# Nanobody edits against a Cytophagaceae Dabb family protein

Target, a Dabb family protein from Cytophagaceae: MLSPISHTAVLKFKPAVSEQEKLEFFKALKNLESISGVQKLEISKQISTKNHFEYFFSMIFDTQEIYDAYSNHSLHNEFVQTYWIPLVEDFMEIDTIKI

Starting nanobody, numbered sequentially along the chain: EVQLVESGGGVVQPGGSLRLSCAASGFISSNEAMYWYRQAAGIERELIASIFNERTPIYVDSVKGRFTISRDNSENTMYLQMNSLRAEDTGLYYCAKLRFGGGYLYSGIIERLLVWGQGTLVTVSS

Co-folded model of the target and the binder:
Amino acid sequence: MLSPISHTAVLKFKPAVSEQEKLEFFKALKNLESISGVQKLEISKQISTKNHFEYFFSMIFDTQEIYDAYSNHSLHNEFVQTYWIPLVEDFMEIDTIKI
Amino acid sequence: EVQLVESGGGVVQPGGSLRLSCAASGFISSNEAMYWYRQAAGIERELIASIFNERTPIYVDSVKGRFTISRDNSENTMYLQMNSLRAEDTGLYYCAKLRFGGGYLYSGIIERLLVWGQGTLVTVSS
């Protein structure tokens, strides 16, 4: 009965964040693929002018249990506290299942 | 909710040193990062240093080699040793930590997800 979870976020960097810092951020984000259960990590640049977010990423998790394990994983925590908090200004997370 | 209180600010001449403290009202695990920010007049707060578990602390370029962040988990206190101070280091210095653990974040403006101290003023003037 349970559908896979699509974990999606859009983000805007702080104004002072350099291109080198963005590259390191995305390298660290890519490394989250090593966490068990992360599938189909995609990272994209926004091209619409209809909102202020600059980048998008998504991952798929087969179950809520797997997603929770990802959220509590030490690599995820390190990414959040070392890269996300220092560099991101604003973000929106949207987690979905198919209708 | 853990509260954070900064101290150690003051007036100092260029080239001088100050040591800032950030006392927490309760235990903060080494798996929770702590941050120093500063705010000069008319400018948004900028992150200047972070410390996370046993990893090498991270600094912005403008303070590397002059500032050293450290923490004493037994006293729930973080420090910022500031050496070779310059006029551009003048500002209000804040410590911060993520309000909740890093596993779950509510969407929104990152500054609203942090617990902040009240700030301690550093003035570097001749």

All structures and changes in binding described here come from computation, not from measurement.

1. The first candidate makes the edit T56->K in the binder's CDR2, where the threonine has no lasting contact with the target. This is predicted to weaken binding greatly, and the starting design remains the baseline. The model cannot place the candidate reliably, and the contacts do not explain why.

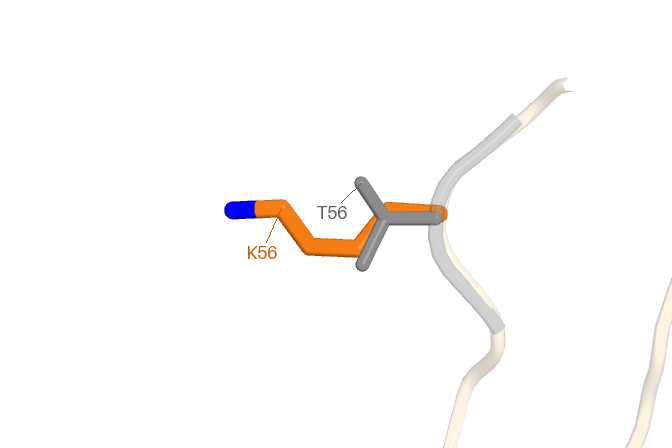
T56->K overlaid on the baseline pose, with no target residue near enough to draw; close-ups show old side chains in gray, new ones in orange and target residues in blue. Only one of the repeated predictions is pictured each time, with dashes for its possible hydrogen bonds; the discussion ignores those that don't recur across predictions.

2. I109->R and I110->V change CDR3, where I109 rests against target D90 and I110 against I85, V88, E89 and F91. The pair is predicted to strengthen binding and becomes the baseline. R109 forms a salt bridge with target E89, while V110 sits among W84, I85 and V88 and keeps a backbone hydrogen bond to E89. Arginine plausibly suits this acidic stretch, though either edit could be responsible.

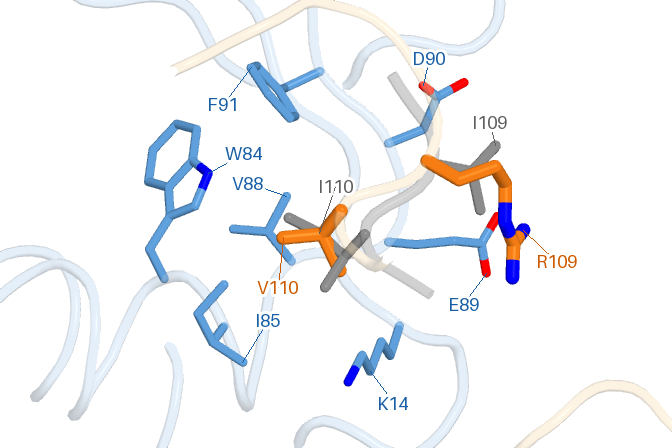
I109->R and I110->V beside target W84, I85, V88, E89, D90 and F91.

3. F52->K replaces a CDR2 ring lying against target E78, and R109->Y removes the arginine paired with target E89. By the model, this candidate is far less likely to bind. No dependable pose emerges; losing the ring's packing, the salt bridge or both may be the cause.

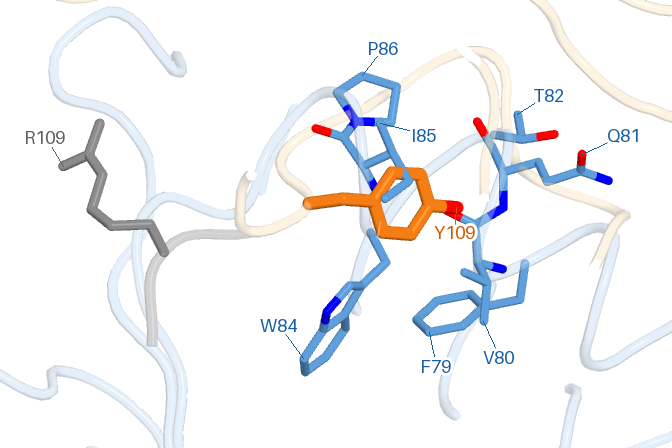
R109->Y overlaid on the baseline pose, with target V80, Q81, W84 and I85 among the residues drawn.

4. G108->L and L113->F enlarge CDR3 residues. G108 shares a backbone hydrogen bond with target F91, and L113 touches I85 and F91. Predicted binding weakens sharply, and the binder's placement becomes uncertain. Crowding around target F91 is a possible reason.

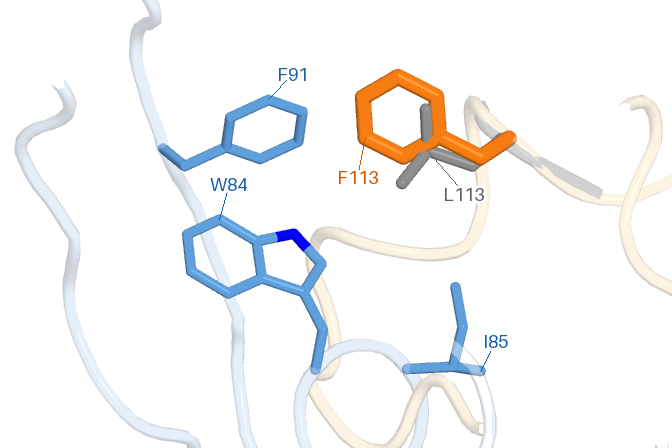
L113->F overlaid on the baseline pose, near target W84, I85 and F91.

5. Y35->Q comes with R109->K. In CDR1, Y35 hydrogen-bonds to the backbone of target Q81 and leans on I85, while R109 pairs with target E89. The model finds the candidate much less likely to bind and settles on no pose. Since lysine keeps the positive charge, the lost tyrosine is the likelier culprit, but the edits are not separated.

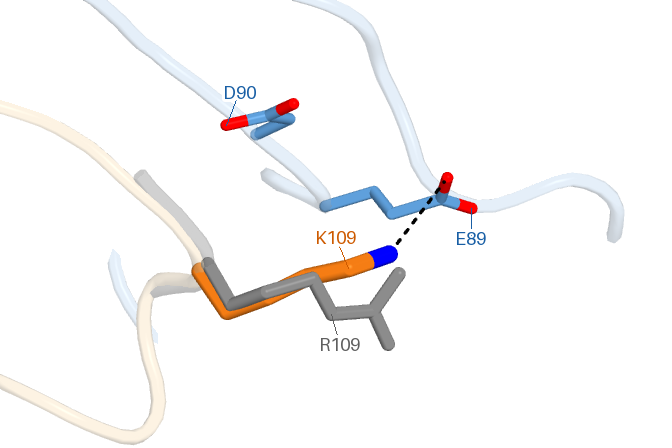
R109->K beside target E89 and D90.

6. V110->Q and L114->I alter the valine nestled among target W84, I85 and V88 and a CDR3 leucine touching I85. Together they are predicted to weaken binding greatly. There is no trustworthy complex to inspect, but a polar amide probably fits poorly in the valine's hydrophobic surroundings.

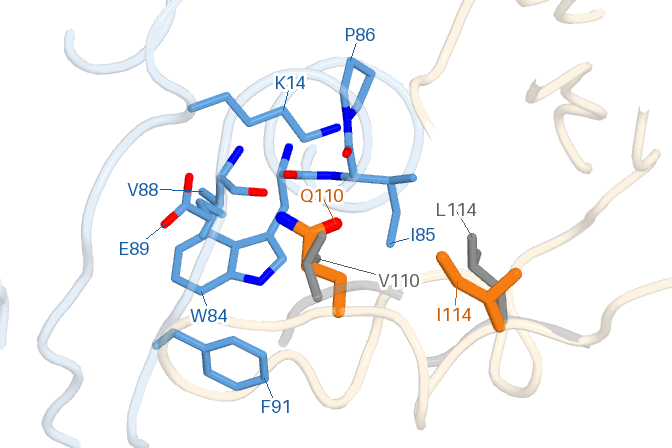
V110->Q and L114->I overlaid on the baseline pose, near target W84, I85, V88 and F91.

7. L114->M alone changes the leucine that touches target I85. Predicted binding is about the same, and the baseline stays. Methionine also reaches I85, which suggests that another flexible hydrophobic side chain can do this job.

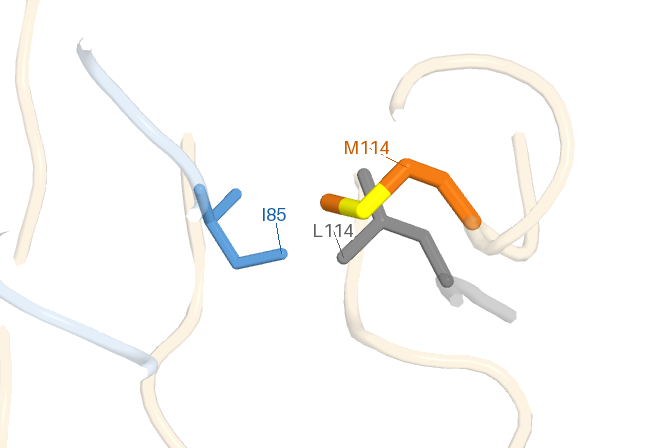
L114->M next to target I85.

8. G102->P replaces a CDR3 glycine that has no consistent target contact. The candidate is more likely to bind, by the model, and becomes the baseline. Proline lies against N77, V80 and Q81 on a target helix, and binder framework residue E44 now sits near the like-charged target E89. The gain probably comes from the added packing and a stiffer loop.

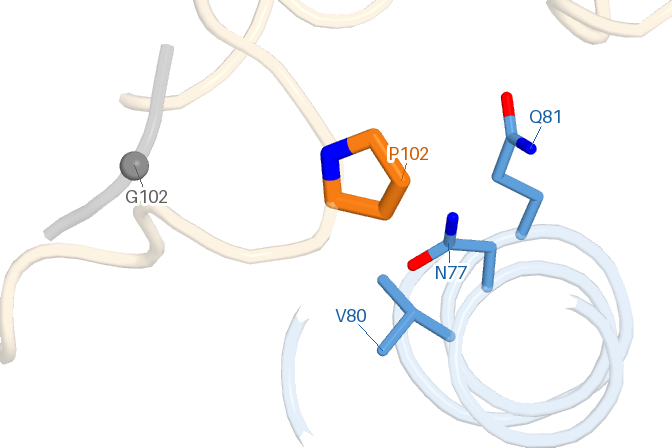
G102->P with target N77, V80 and Q81, the earlier binder overlaid on the new pose.

9. A33->H is combined with V110->F. A33 in CDR1 touches target Q81 and hydrogen-bonds to it through its own backbone; in this baseline V110 contacts target I85, V88, E89 and F91. Binding is predicted to weaken severely, with no reliable pose. Either site may be too tight for a ring.

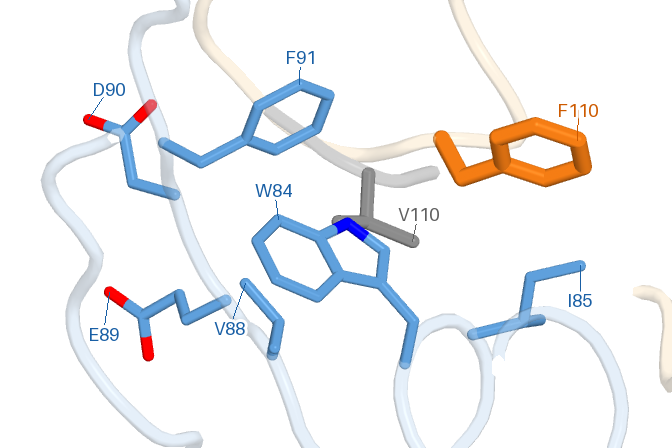
V110->F among target W84, I85, V88, E89 and F91.

10. G108->H gives a side chain to the glycine whose backbone pairs with target F91. The model makes this candidate far less likely to bind. The backbone bond survives, but binder P102 loses its hold on target N77, V80 and Q81. Bulk here may shift the rest of the loop, which would also fit the result with leucine in candidate 4.

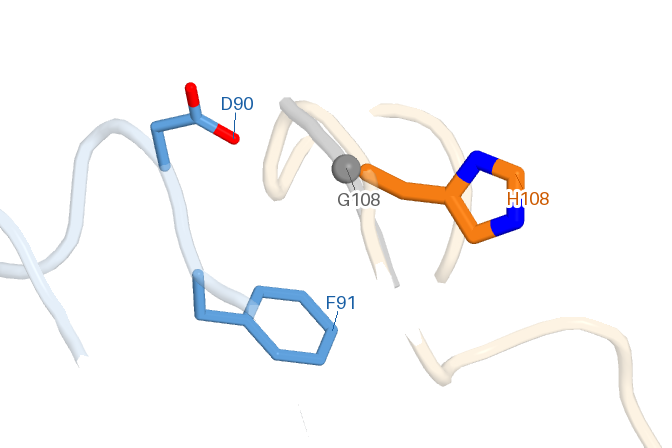
G108->H beside target D90 and F91.

11. P102->M and S107->T change the proline on target N77, V80 and Q81 and a CDR3 serine bonded to the backbone of target E93. The edits are predicted to weaken binding. M102 finds no stable partner, while T107 bonds to the backbone of target F91 instead and touches M92. Binder L105 also leaves target V80 and F91, so the loop seems less well seated.

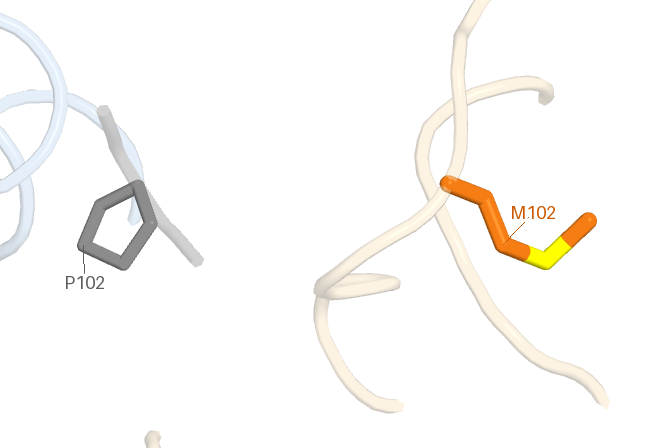
P102->M, the earlier binder overlaid on the new pose, with no target residue near enough to draw.

12. E32->D in CDR1 and I58->L in CDR2 alter residues that only graze target Q81 and T82, respectively. The candidate is about as likely to bind as the baseline, by the model, and is not kept. Both contacts stay marginal, as seems reasonable for conservative edits at the rim.

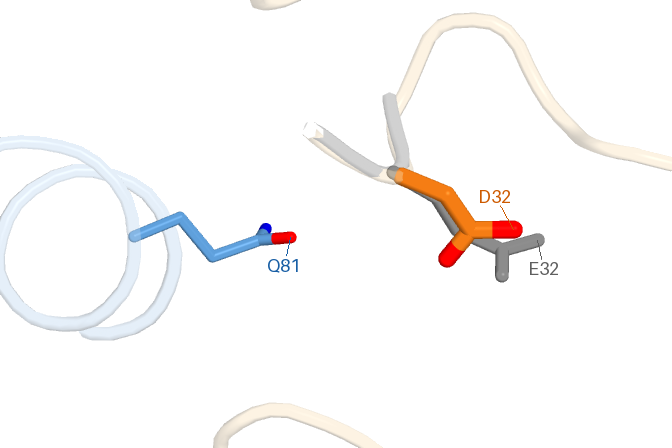
E32->D near target Q81.

13. E32->K reverses the charge of the residue that brushes target Q81. A large weakening of binding is predicted. Lysine makes equally little contact, but binder P102 comes away from target N77 and V80. As aspartate is tolerated, negative charge here may help support the binding loops, although the direct contacts do not show how.

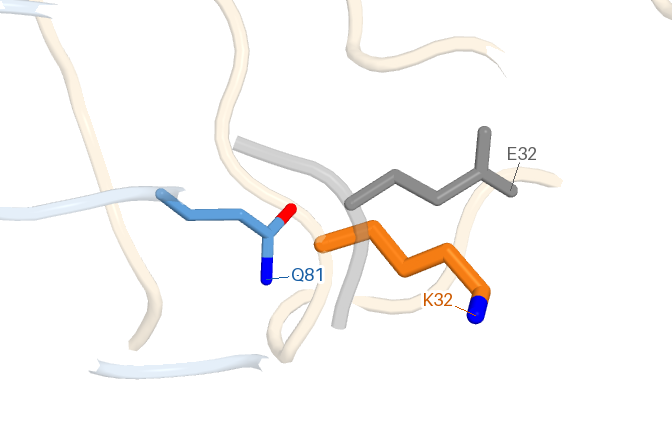
E32->K near target Q81.

14. I58->T puts a smaller, polar residue where isoleucine skims target T82. Predicted binding is essentially unchanged, and the baseline keeps isoleucine. Threonine has no persistent target contact, while binder F52 now reaches T82. Position 58 appears to contribute little.

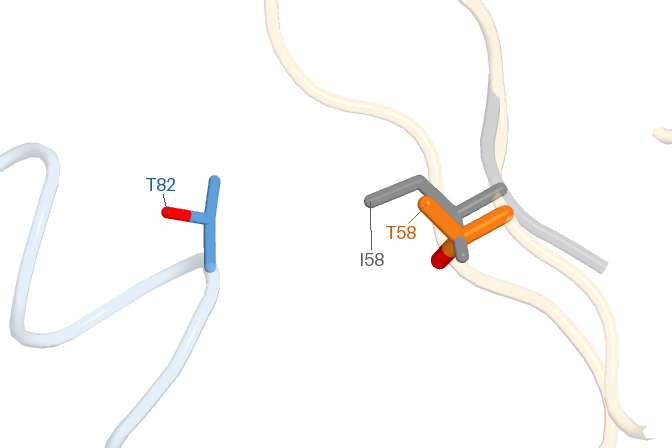
I58->T near target T82.

15. L98->Y and V110->W bring aromatics into CDR3, where L98 touches target Q81 and I85, and V110 touches I85, V88, E89 and F91. By the model, binding is much less likely. Y98 keeps its partners and adds target V80, but W110 lies against K14 and E89, away from the hydrophobic residues. Binder P102 also loses target N77 and V80. Tryptophan is probably too large for the valine's site, though the tyrosine may share the blame.

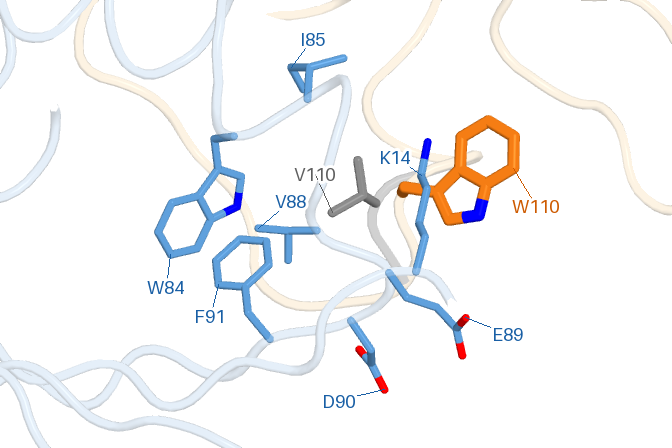
V110->W with target K14, I85, V88, E89 and F91.

16. Y35->W accompanies L114->T. Y35 bonds to the backbone of target Q81 and covers I85 and P86, and L114 also touches I85. This pair is predicted to weaken binding. W35 meets Q81 and I85 without the hydrogen bond, and T114 hardly reaches I85. The missing hydroxyl at 35 and the thinner hydrophobic cover could each contribute.

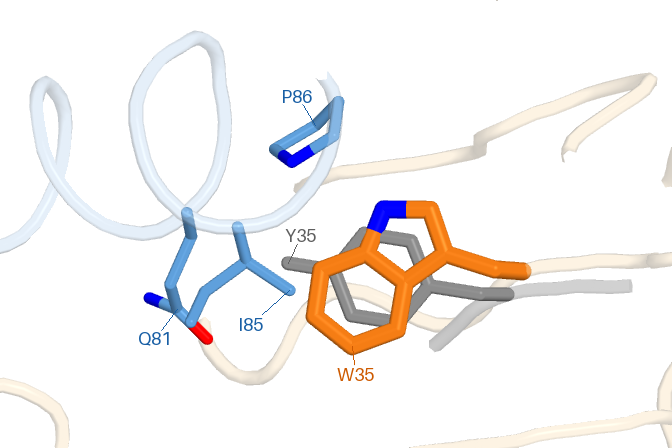
Y35->W beside target Q81, I85 and P86.

17. L98->T and P102->N put polar residues in place of the leucine on target Q81 and I85 and the proline on N77, V80 and Q81. The model rates the candidate less likely to bind. T98 keeps its contacts and adds a hydrogen bond to Q81, whereas N102 does not engage the target. Loss of the proline, shared with candidate 11, is the likelier explanation.

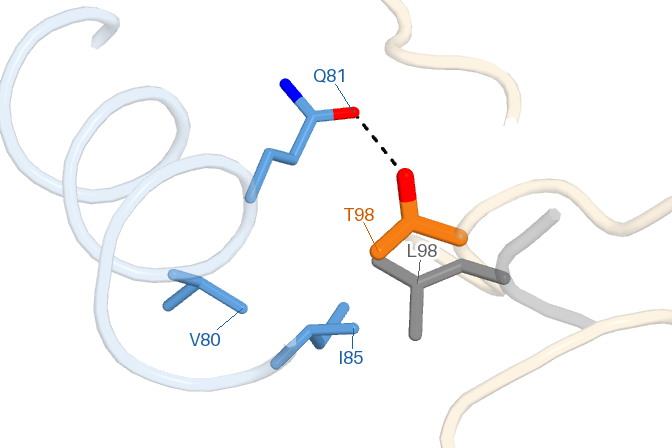
L98->T beside target V80, Q81 and I85.

18. E32->H and V110->N change the glutamate at the edge of target Q81 and the valine against I85, V88, E89 and F91. Binding weakens in the prediction. H32 stays peripheral, and N110 gains hydrogen bonds to target W84 and V88 but loses I85. The new bonds may not repay the cost of burying an amide, and removing the charge at 32 may also matter.

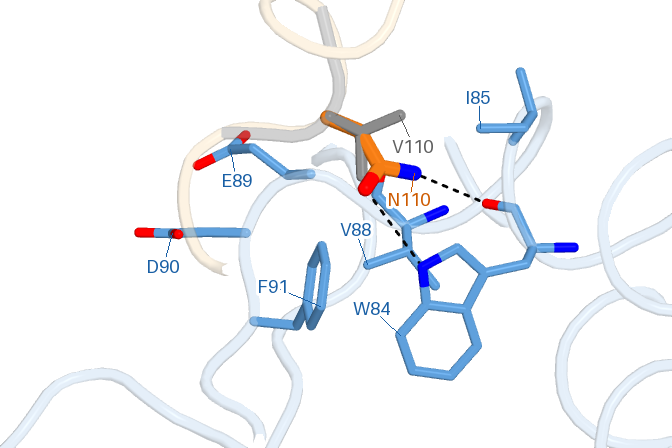
V110->N among target W84, I85, V88, E89 and F91.

19. G103->S and Y106->R alter CDR3 residues with only glancing contacts, G103 to target S71, H76 and N77, and Y106 to F91. The edits are predicted to strengthen binding, and both enter the baseline. S103 hydrogen-bonds to target N72, N77 and the backbone of S71, and binder Y104 now bonds to target D68 and rests on S71. R106 remains at the margin of F91. The polar network around the serine is the likely source of the gain, though neither edit is tested alone.

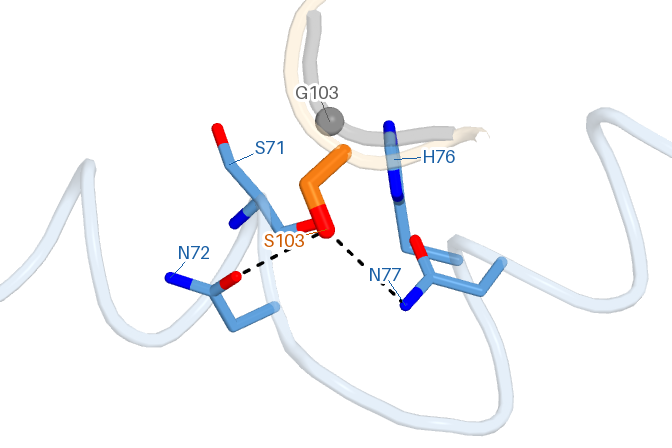
G103->S with target S71, N72, H76 and N77.

Candidate 19 is the best design overall and is predicted to bind far more strongly than the start, with a confidently modelled interface. It carries G102->P, G103->S, Y106->R, I109->R and I110->V.

Final sequence: EVQLVESGGGVVQPGGSLRLSCAASGFISSNEAMYWYRQAAGIERELIASIFNERTPIYVDSVKGRFTISRDNSENTMYLQMNSLRAEDTGLYYCAKLRFGPSYLRSGRVERLLVWGQGTLVTVSS

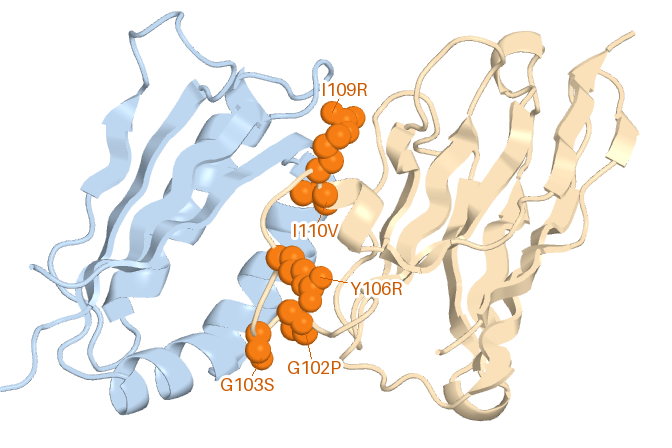
The whole final complex, with the target in pale blue, the binder in pale orange and side chains that differ from the start as orange spheres.

The predictions favor a binder whose CDR3 grips both the target's strand and its helices. Along the strand, they favor glycine at binder position 108 and a modest aliphatic residue such as valine at 110, whose backbones bond to target F91 and E89, with arginine at 109 facing the acidic E89 and D90. On the helices, they favor proline at 102 against target N77, V80 and Q81, and a small hydrogen-bonding serine at 103, next to binder Y104. Binder Y35, L98 and L114 give target I85 a hydrophobic cover, A33 fits against target Q81, and F52 and R55 meet target E78. Position 58 tolerates leucine or threonine, and 114 accepts methionine.

The predictions most clearly disfavor bulk at binder position 108 and lysine at 32 or 56, with an acidic residue the safer choice at 32. On evidence from paired edits only, they also disfavor aromatic or amide side chains at 110 and replacing Y35.